# Fitting a nanobody to an Enterococcus DNA-binding protein

A tyrosine stands out from a helix on our target, a single-stranded DNA-binding protein from Enterococcus (possibly just one domain of it). Its ring offers a flat face to pack against, and its hydroxyl can form hydrogen bonds. The binder is a nanobody, numbered sequentially rather than by an antibody scheme.

Target: LWFNQYCNLRETTYMRRADLFYQLINELDNLLVNDEFMISDMFKGFVWKKVSKADRLWLGREFLNKVKNNEVKNIKIMEKTSSNKQMYKKI

Starting nanobody: QVQLQESGGGLVQAGGSLRLSCAASGRSISTYWMGWFRQAPGKEREFVATIHRGGLYTYYTDSVKGRFTISRDNAKNTVYLQMNSLKPDDTAVYYCAAVENYSASSPYPEGVDYWGQGTQVTVSS

Computed backbone of the complex, before any changes:
Amino acid sequence: LWFNQYCNLRETTYMRRADLFYQLINELDNLLVNDEFMISDMFKGFVWKKVSKADRLWLGREFLNKVKNNEVKNIKIMEKTSSNKQMYKKI
Amino acid sequence: QVQLQESGGGLVQAGGSLRLSCAASGRSISTYWMGWFRQAPGKEREFVATIHRGGLYTYYTDSVKGRFTISRDNAKNTVYLQMNSLKPDDTAVYYCAAVENYSASSPYPEGVDYWGQGTQVTVSS
């Protein structure tokens, strides 16, 4: 009991940012070609508002970098919104 | 339900290349994230690479980045690992893996839903 709980807590805490990233990648499957989005669109609202500012910034940088490096494919970087949010397009 | 069978392993000199294949049967792999793990003698099975179910994303462990390429052909129900610039440290049994719901736990063996039987890769100096 303790061992399983301890392992889950360490694993969850250590890798929780990775779960945000994988959830984002999996949600891309639901987009149609030419759909435009920002990262917050890819999460349920009640989930996104619980994500810390630090994790939101990390996720934004991580996703952008991986799109730029062609590690995430079929995504075009678009102009930022008037509120300075990075936009993307499924291609 | 899905059965995975690796092939393409063998003995190769350092600096050489091999291409591993993983043929799946029983079910289509189109809904799975696919991946490769490896296990050297006396070591734990470790993550090598993964590819998103639609091929939109690939991720590699640091020691193989730039040398290995994972790919998939869902029409042939097959996943590949192209291994270039092989080093003796790459010597291991390589296992194909399938994951239904990829998460932060999936790069660990306990997070894998289906395993292949393994294929031996031996890199000599």

The structures and binding changes here all come from a model's predictions, not from measurements.

That tyrosine is target Y22. At the start, the nanobody's W33, in CDR1, lies against target Y22, I25 and N26. CDR2 reaches target D29 and the loop around K73, while CDR3 meets target Y22 and D19. Each mutant is built on the running best and compared with it.

## P107Y + Y108S

Under P107Y + Y108S, predicted binding is better. In CDR3, P107 only grazes target Y22, whereas the new tyrosine packs against it and forms a hydrogen bond. The binder's Y102 also gains a backbone hydrogen bond to target N26. Position 108 makes no steady contact before or after, so Y107 is the likelier contributor, though the two mutations are not separated. Both enter the running best.

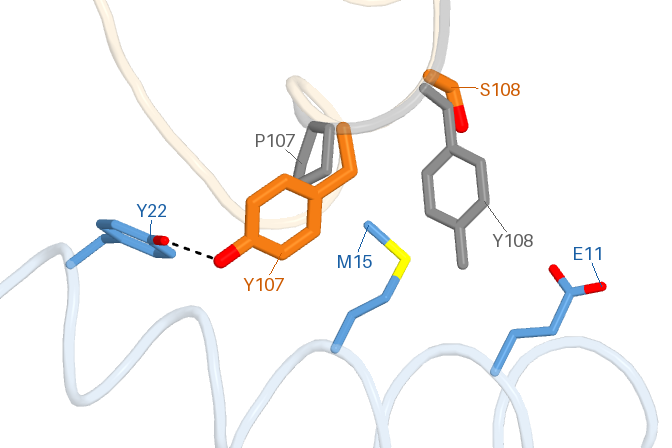
P107Y + Y108S near target E11, M15 and Y22, with old side chains gray, new ones orange and target residues blue. Only one of the repeated predictions is pictured each time, with dashes for its possible hydrogen bonds; the discussion ignores those that don't recur across predictions.

## L56M

We try L56M, and binding rises sharply, per the model. This CDR2 residue keeps its backbone hydrogen bond to target K73, but trades packing on N74 for packing on L28 and V72. Methionine is longer and more flexible than leucine, which probably lets it reach these better-matched hydrophobic partners. M56 joins the running best.

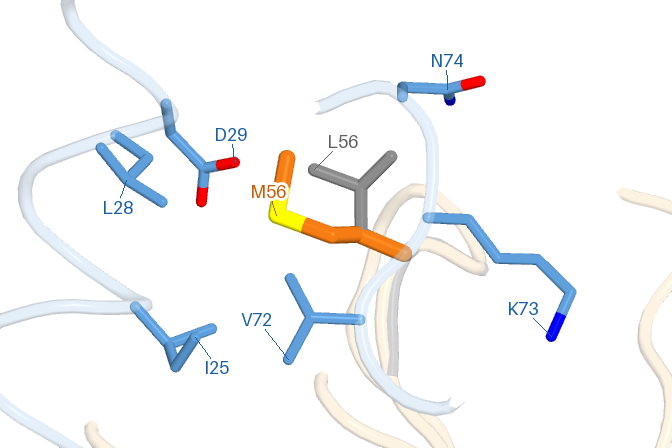
L56M among target L28, V72, K73 and N74.

## W33V + Y102V

Mutant W33V + Y102V has greatly diminished predicted binding. W33 packs on target Y22 and I25 and hydrogen-bonds to N26, while binder Y102 also leans on Y22. With two small valines, the model cannot place the nanobody reliably. Lost aromatic surface is a plausible cause, but the blame cannot be divided.

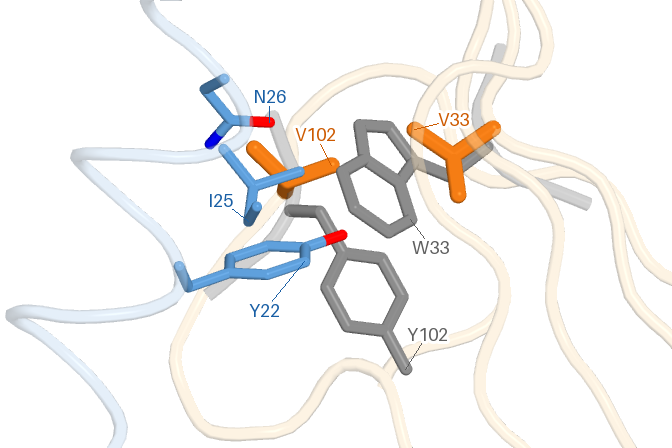
W33V + Y102V beside target Y22, I25 and N26.

## Y102S

If Y102S is applied, binding is expected to go far down. Serine keeps the backbone hydrogen bond to target N26 but no longer packs on Y22, and binder M56 slips from target V72 to I75. The backbone bond alone seems insufficient at this CDR3 position.

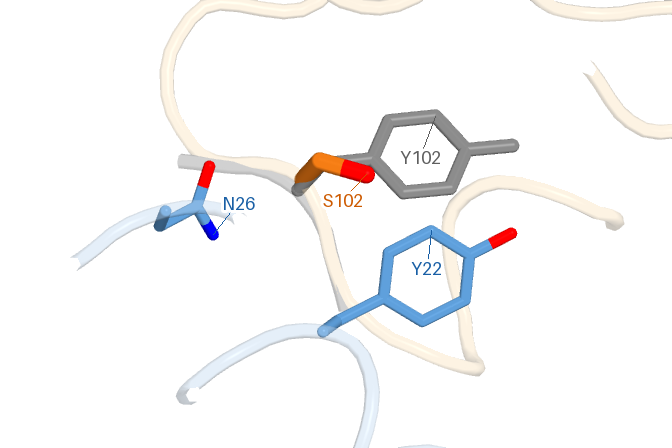
Y102S next to target Y22 and N26.

## Y59L

Under Y59L, modelled binding is much worse. Y59, in CDR2, only brushes target Y14 and Y22, and leucine still brushes Y22, so direct contacts explain little. Nearby, binder Y57 loses the packing on target Y22 that it has in the running best, and M56 leaves target V72. Y59 may help position its neighbors.

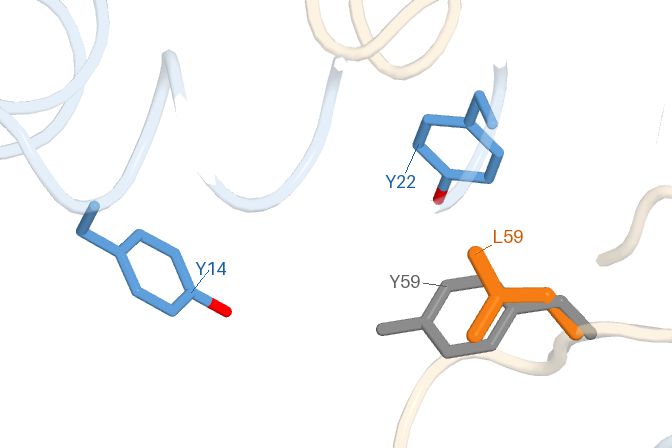
Y59L with target Y14 and Y22.

## Y102M

We try Y102M, and the model shows binding dropping. Methionine retains both the packing on target Y22 and the backbone bond to N26, so no lost contact accounts for this. It costs less than serine, suggesting that bulk helps but a flexible chain is an imperfect substitute for a flat ring.

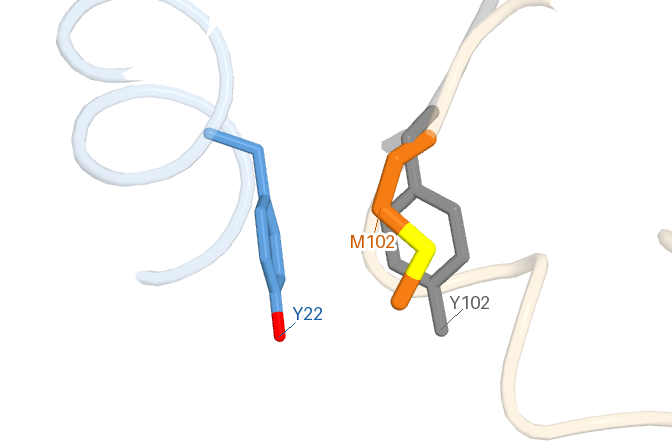
Y102M against target Y22.

## Y57F

Mutant Y57F leaves predicted binding essentially preserved. Phenylalanine packs on the same target residues as this CDR2 tyrosine: F21, Y22, K66 and V72. The ring appears to do the work, with little need for the hydroxyl. With no clear gain, the running best keeps Y57.

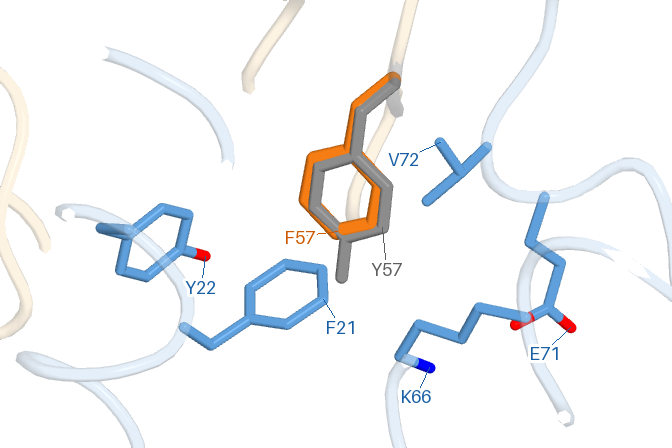
Y57F among target F21, Y22, K66 and V72.

## M56D + Y102W

If M56D + Y102W is applied, predicted binding goes down steeply. Aspartate keeps the backbone bond to target K73 and adds a hydrogen bond to N74, but abandons L28 and V72. W102 retains the tyrosine's contacts, while binder H52 loses target I25 and R53 loses its bond to target N26. A charge beside hydrophobic residues is the likelier problem, though the tryptophan may contribute.

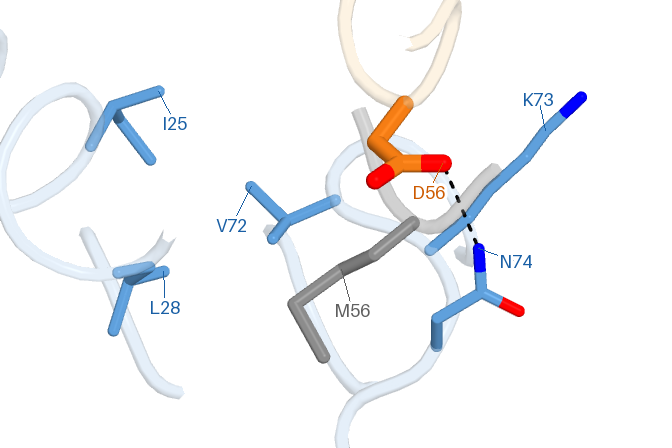
M56D near target L28, V72, K73 and N74.

## Y59F + S103W

Under Y59F + S103W, computed binding is far worse. No dependable bound arrangement emerges, although both original residues touch the target only lightly, Y59 at Y14 and Y22 and S103 at D19 and Y22. Tryptophan might crowd CDR3, or the hydroxyl at 59 might matter; this mutant cannot tell us which.

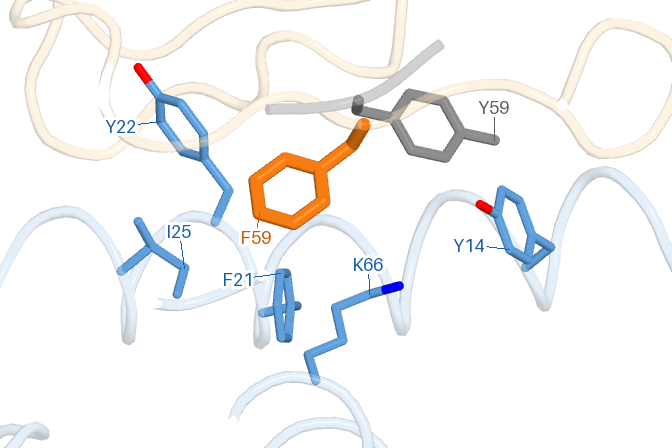
Y59F near target Y14, F21 and Y22.

## H52N

We try H52N, and binding drops, per the model. In CDR2, H52 packs on target I25 and D29 and hydrogen-bonds to D29; asparagine keeps only the I25 contact. Binder R53 also loses its salt bridge to target D29 and its bond to N26, and a new backbone bond from binder G54 to D29 apparently cannot compensate. Histidine seems to support a small polar network.

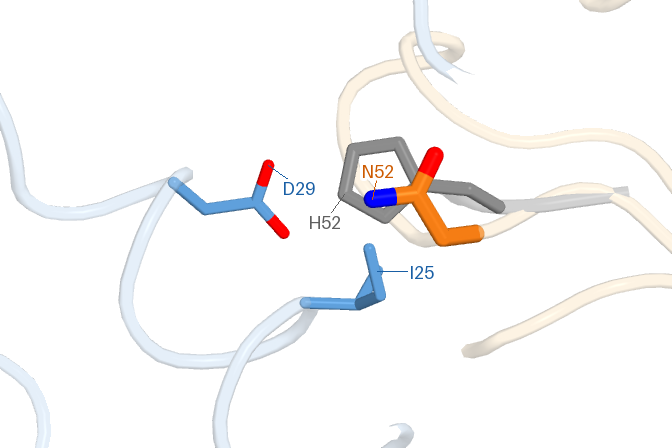
H52N beside target I25 and D29.

## Y107F

Mutant Y107F shows diminished predicted binding. In the running best, Y107 packs on target Y14 as well as Y22, and hydrogen-bonds to Y22. Phenylalanine keeps only the Y22 packing. Since the rings differ by just a hydroxyl, that group appears useful here in a way it is not at binder position 57.

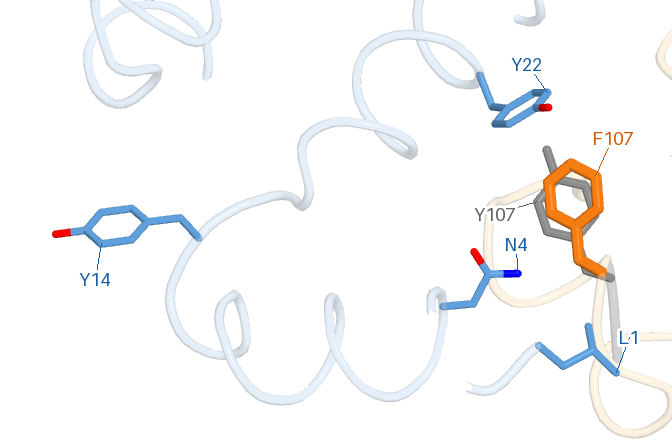
Y107F with target Y14 and Y22.

## Y102L + Y107W

If Y102L + Y107W is applied, binding is predicted to go down heavily. Both new residues still pack on target Y22, but position 102 loses its backbone bond to N26, and position 107 loses Y14 and its bond to Y22. The nanobody shifts, with A104 leaving target M15 and M56 leaving target V72. Merely covering Y22 with hydrophobic groups seems inadequate.

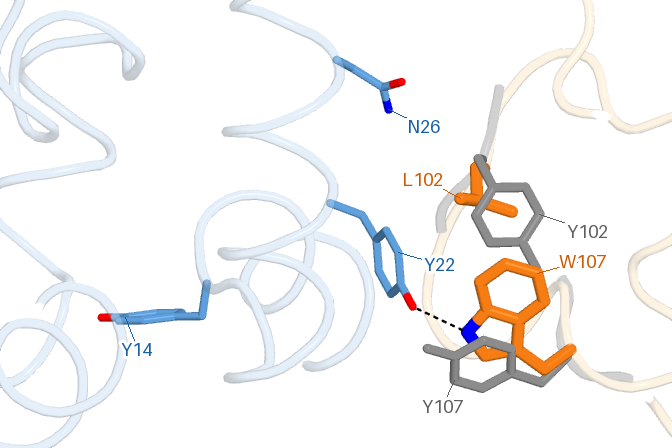
Y102L + Y107W around target Y14, Y22 and N26.

## H52A

Under H52A, predicted binding is much worse. Alanine scarcely reaches target I25 and gives up D29. As with asparagine, the binder's R53 salt bridge disappears and G54 bonds to target D29 instead. The greater penalty may reflect the lost I25 packing, along with binder M56 coming off target V72.

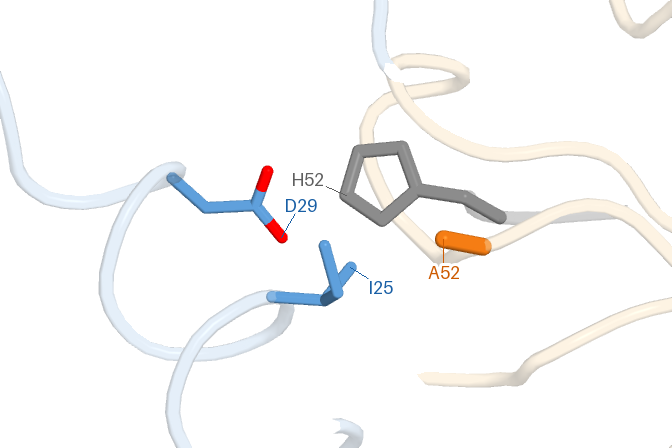
H52A facing target I25 and D29.

## Y57K

We try Y57K, and modelled binding drops sharply. The ring that rests on target F21, Y22, K66 and V72 is gone, and the model settles on no reliable complex. Lysine probably covers this surface poorly while bringing a positive charge near target K66. Together with Y57F, this argues for an aromatic side chain.

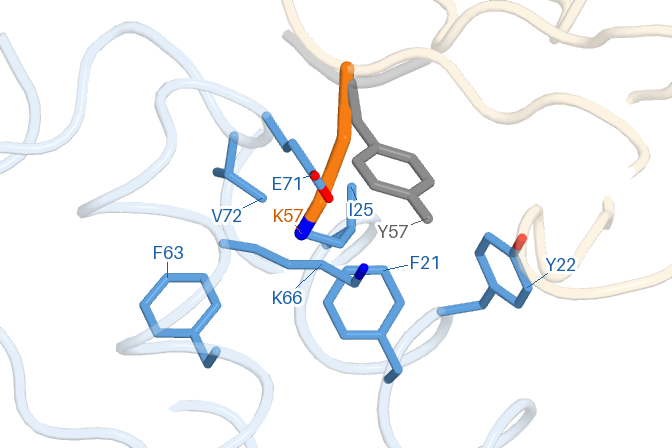
Y57K laid onto the earlier design's pose, near target F21, Y22, K66 and V72.

## S105G + Y107F

Mutant S105G + Y107F has strongly diminished binding in the model. F107 again lacks the target Y14 contact and the bond to Y22. Glycine loses serine's faint touch on target M15, binder A104 comes off M15 too, and M56 leaves target V72. The drop exceeds that of Y107F alone, so glycine appears to add a cost, perhaps by loosening CDR3.

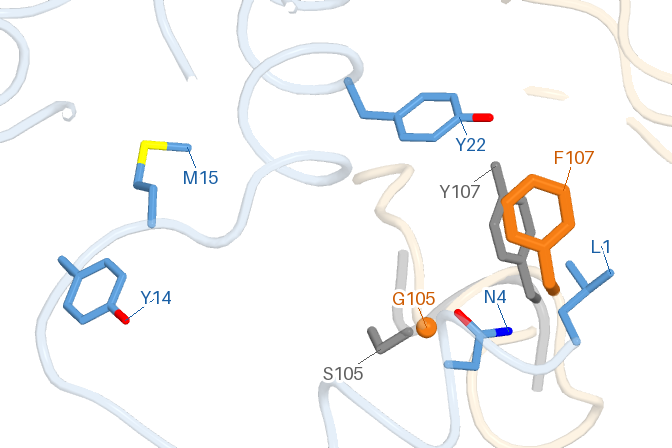
S105G + Y107F near target Y14, M15 and Y22.

## R53M + S103R

If R53M + S103R is applied, expected binding goes far down. Methionine still packs on target D29 but cannot reproduce arginine's salt bridge there or its hydrogen bond to N26. Binder H52 loses its bond to D29 as well. R103, like the serine, only skims target D19 and Y22. The broken polar network is the likelier cause, although neither mutation is tested alone.

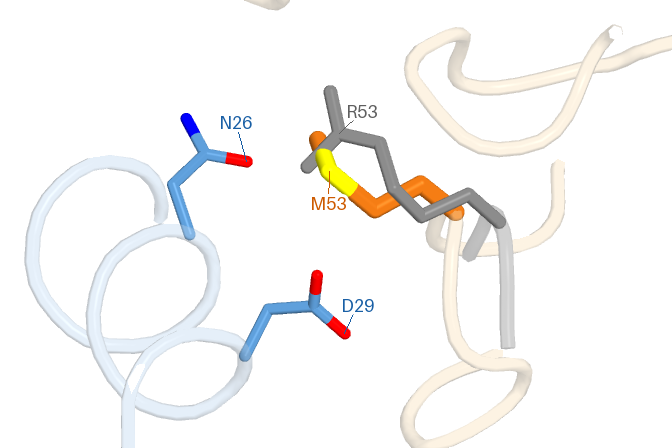
R53M beside target N26 and D29.

## G55Y + M56Q

Under G55Y + M56Q, predicted binding is far worse, and no trustworthy docking remains. G55 originally just grazes target K73, while M56 packs on target L28 and V72. Tyrosine could strain a CDR2 turn suited to glycine, and glutamine brings a polar amide to a hydrophobic patch. Either could be responsible.

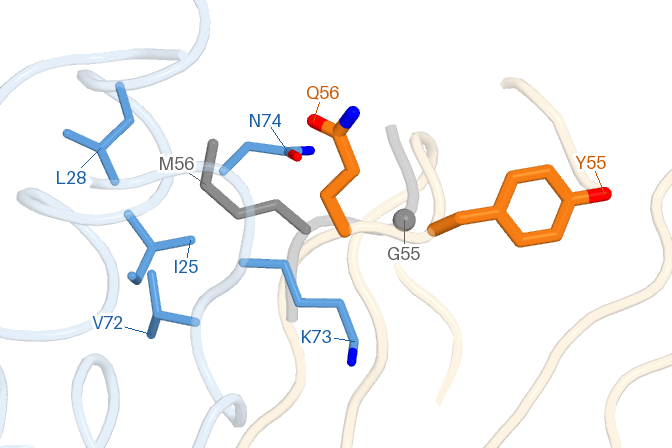
G55Y + M56Q near target L28, V72, K73 and N74.

## What this target wants

The best design overall carries L56M + P107Y + Y108S. It is predicted to bind far better than the starting nanobody, with moderate confidence in the modelled interface.

Final nanobody: QVQLQESGGGLVQAGGSLRLSCAASGRSISTYWMGWFRQAPGKEREFVATIHRGGMYTYYTDSVKGRFTISRDNAKNTVYLQMNSLKPDDTAVYYCAAVENYSASSYSPEGVDYWGQGTQVTVSS

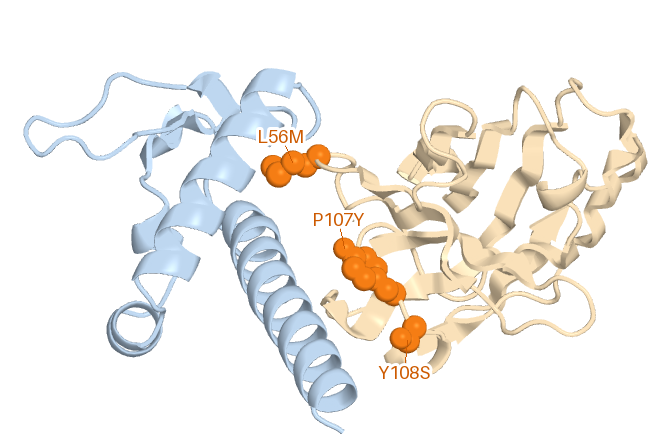
The final complex, with the target pale blue, the binder pale orange and side chains that differ from the start as orange spheres.

The predictions favor surrounding target Y22 with aromatic rings. Binder positions 102 and 107 do best as tyrosine, with the hydroxyl at 107 apparently contributing, while position 57 accepts tyrosine or phenylalanine. W33 spans target Y22, I25 and N26, though it is never mutated alone.

In CDR2, the model prefers methionine at 56, where it reaches target L28 and V72 while its backbone pairs with K73. It also favors H52 and R53 together, supplying a hydrogen bond and a salt bridge to target D29. Binder Y59, and probably S105, are worth keeping despite their light contacts.

The predictions argue against shrinking binder residues 52 or 102, putting lysine at 57 and, less certainly, placing polar or charged groups at 56. They favor rings against the target's tyrosines, a flexible hydrophobic chain at its leucine and valine, and hydrogen-bond donors with a positive charge at D29.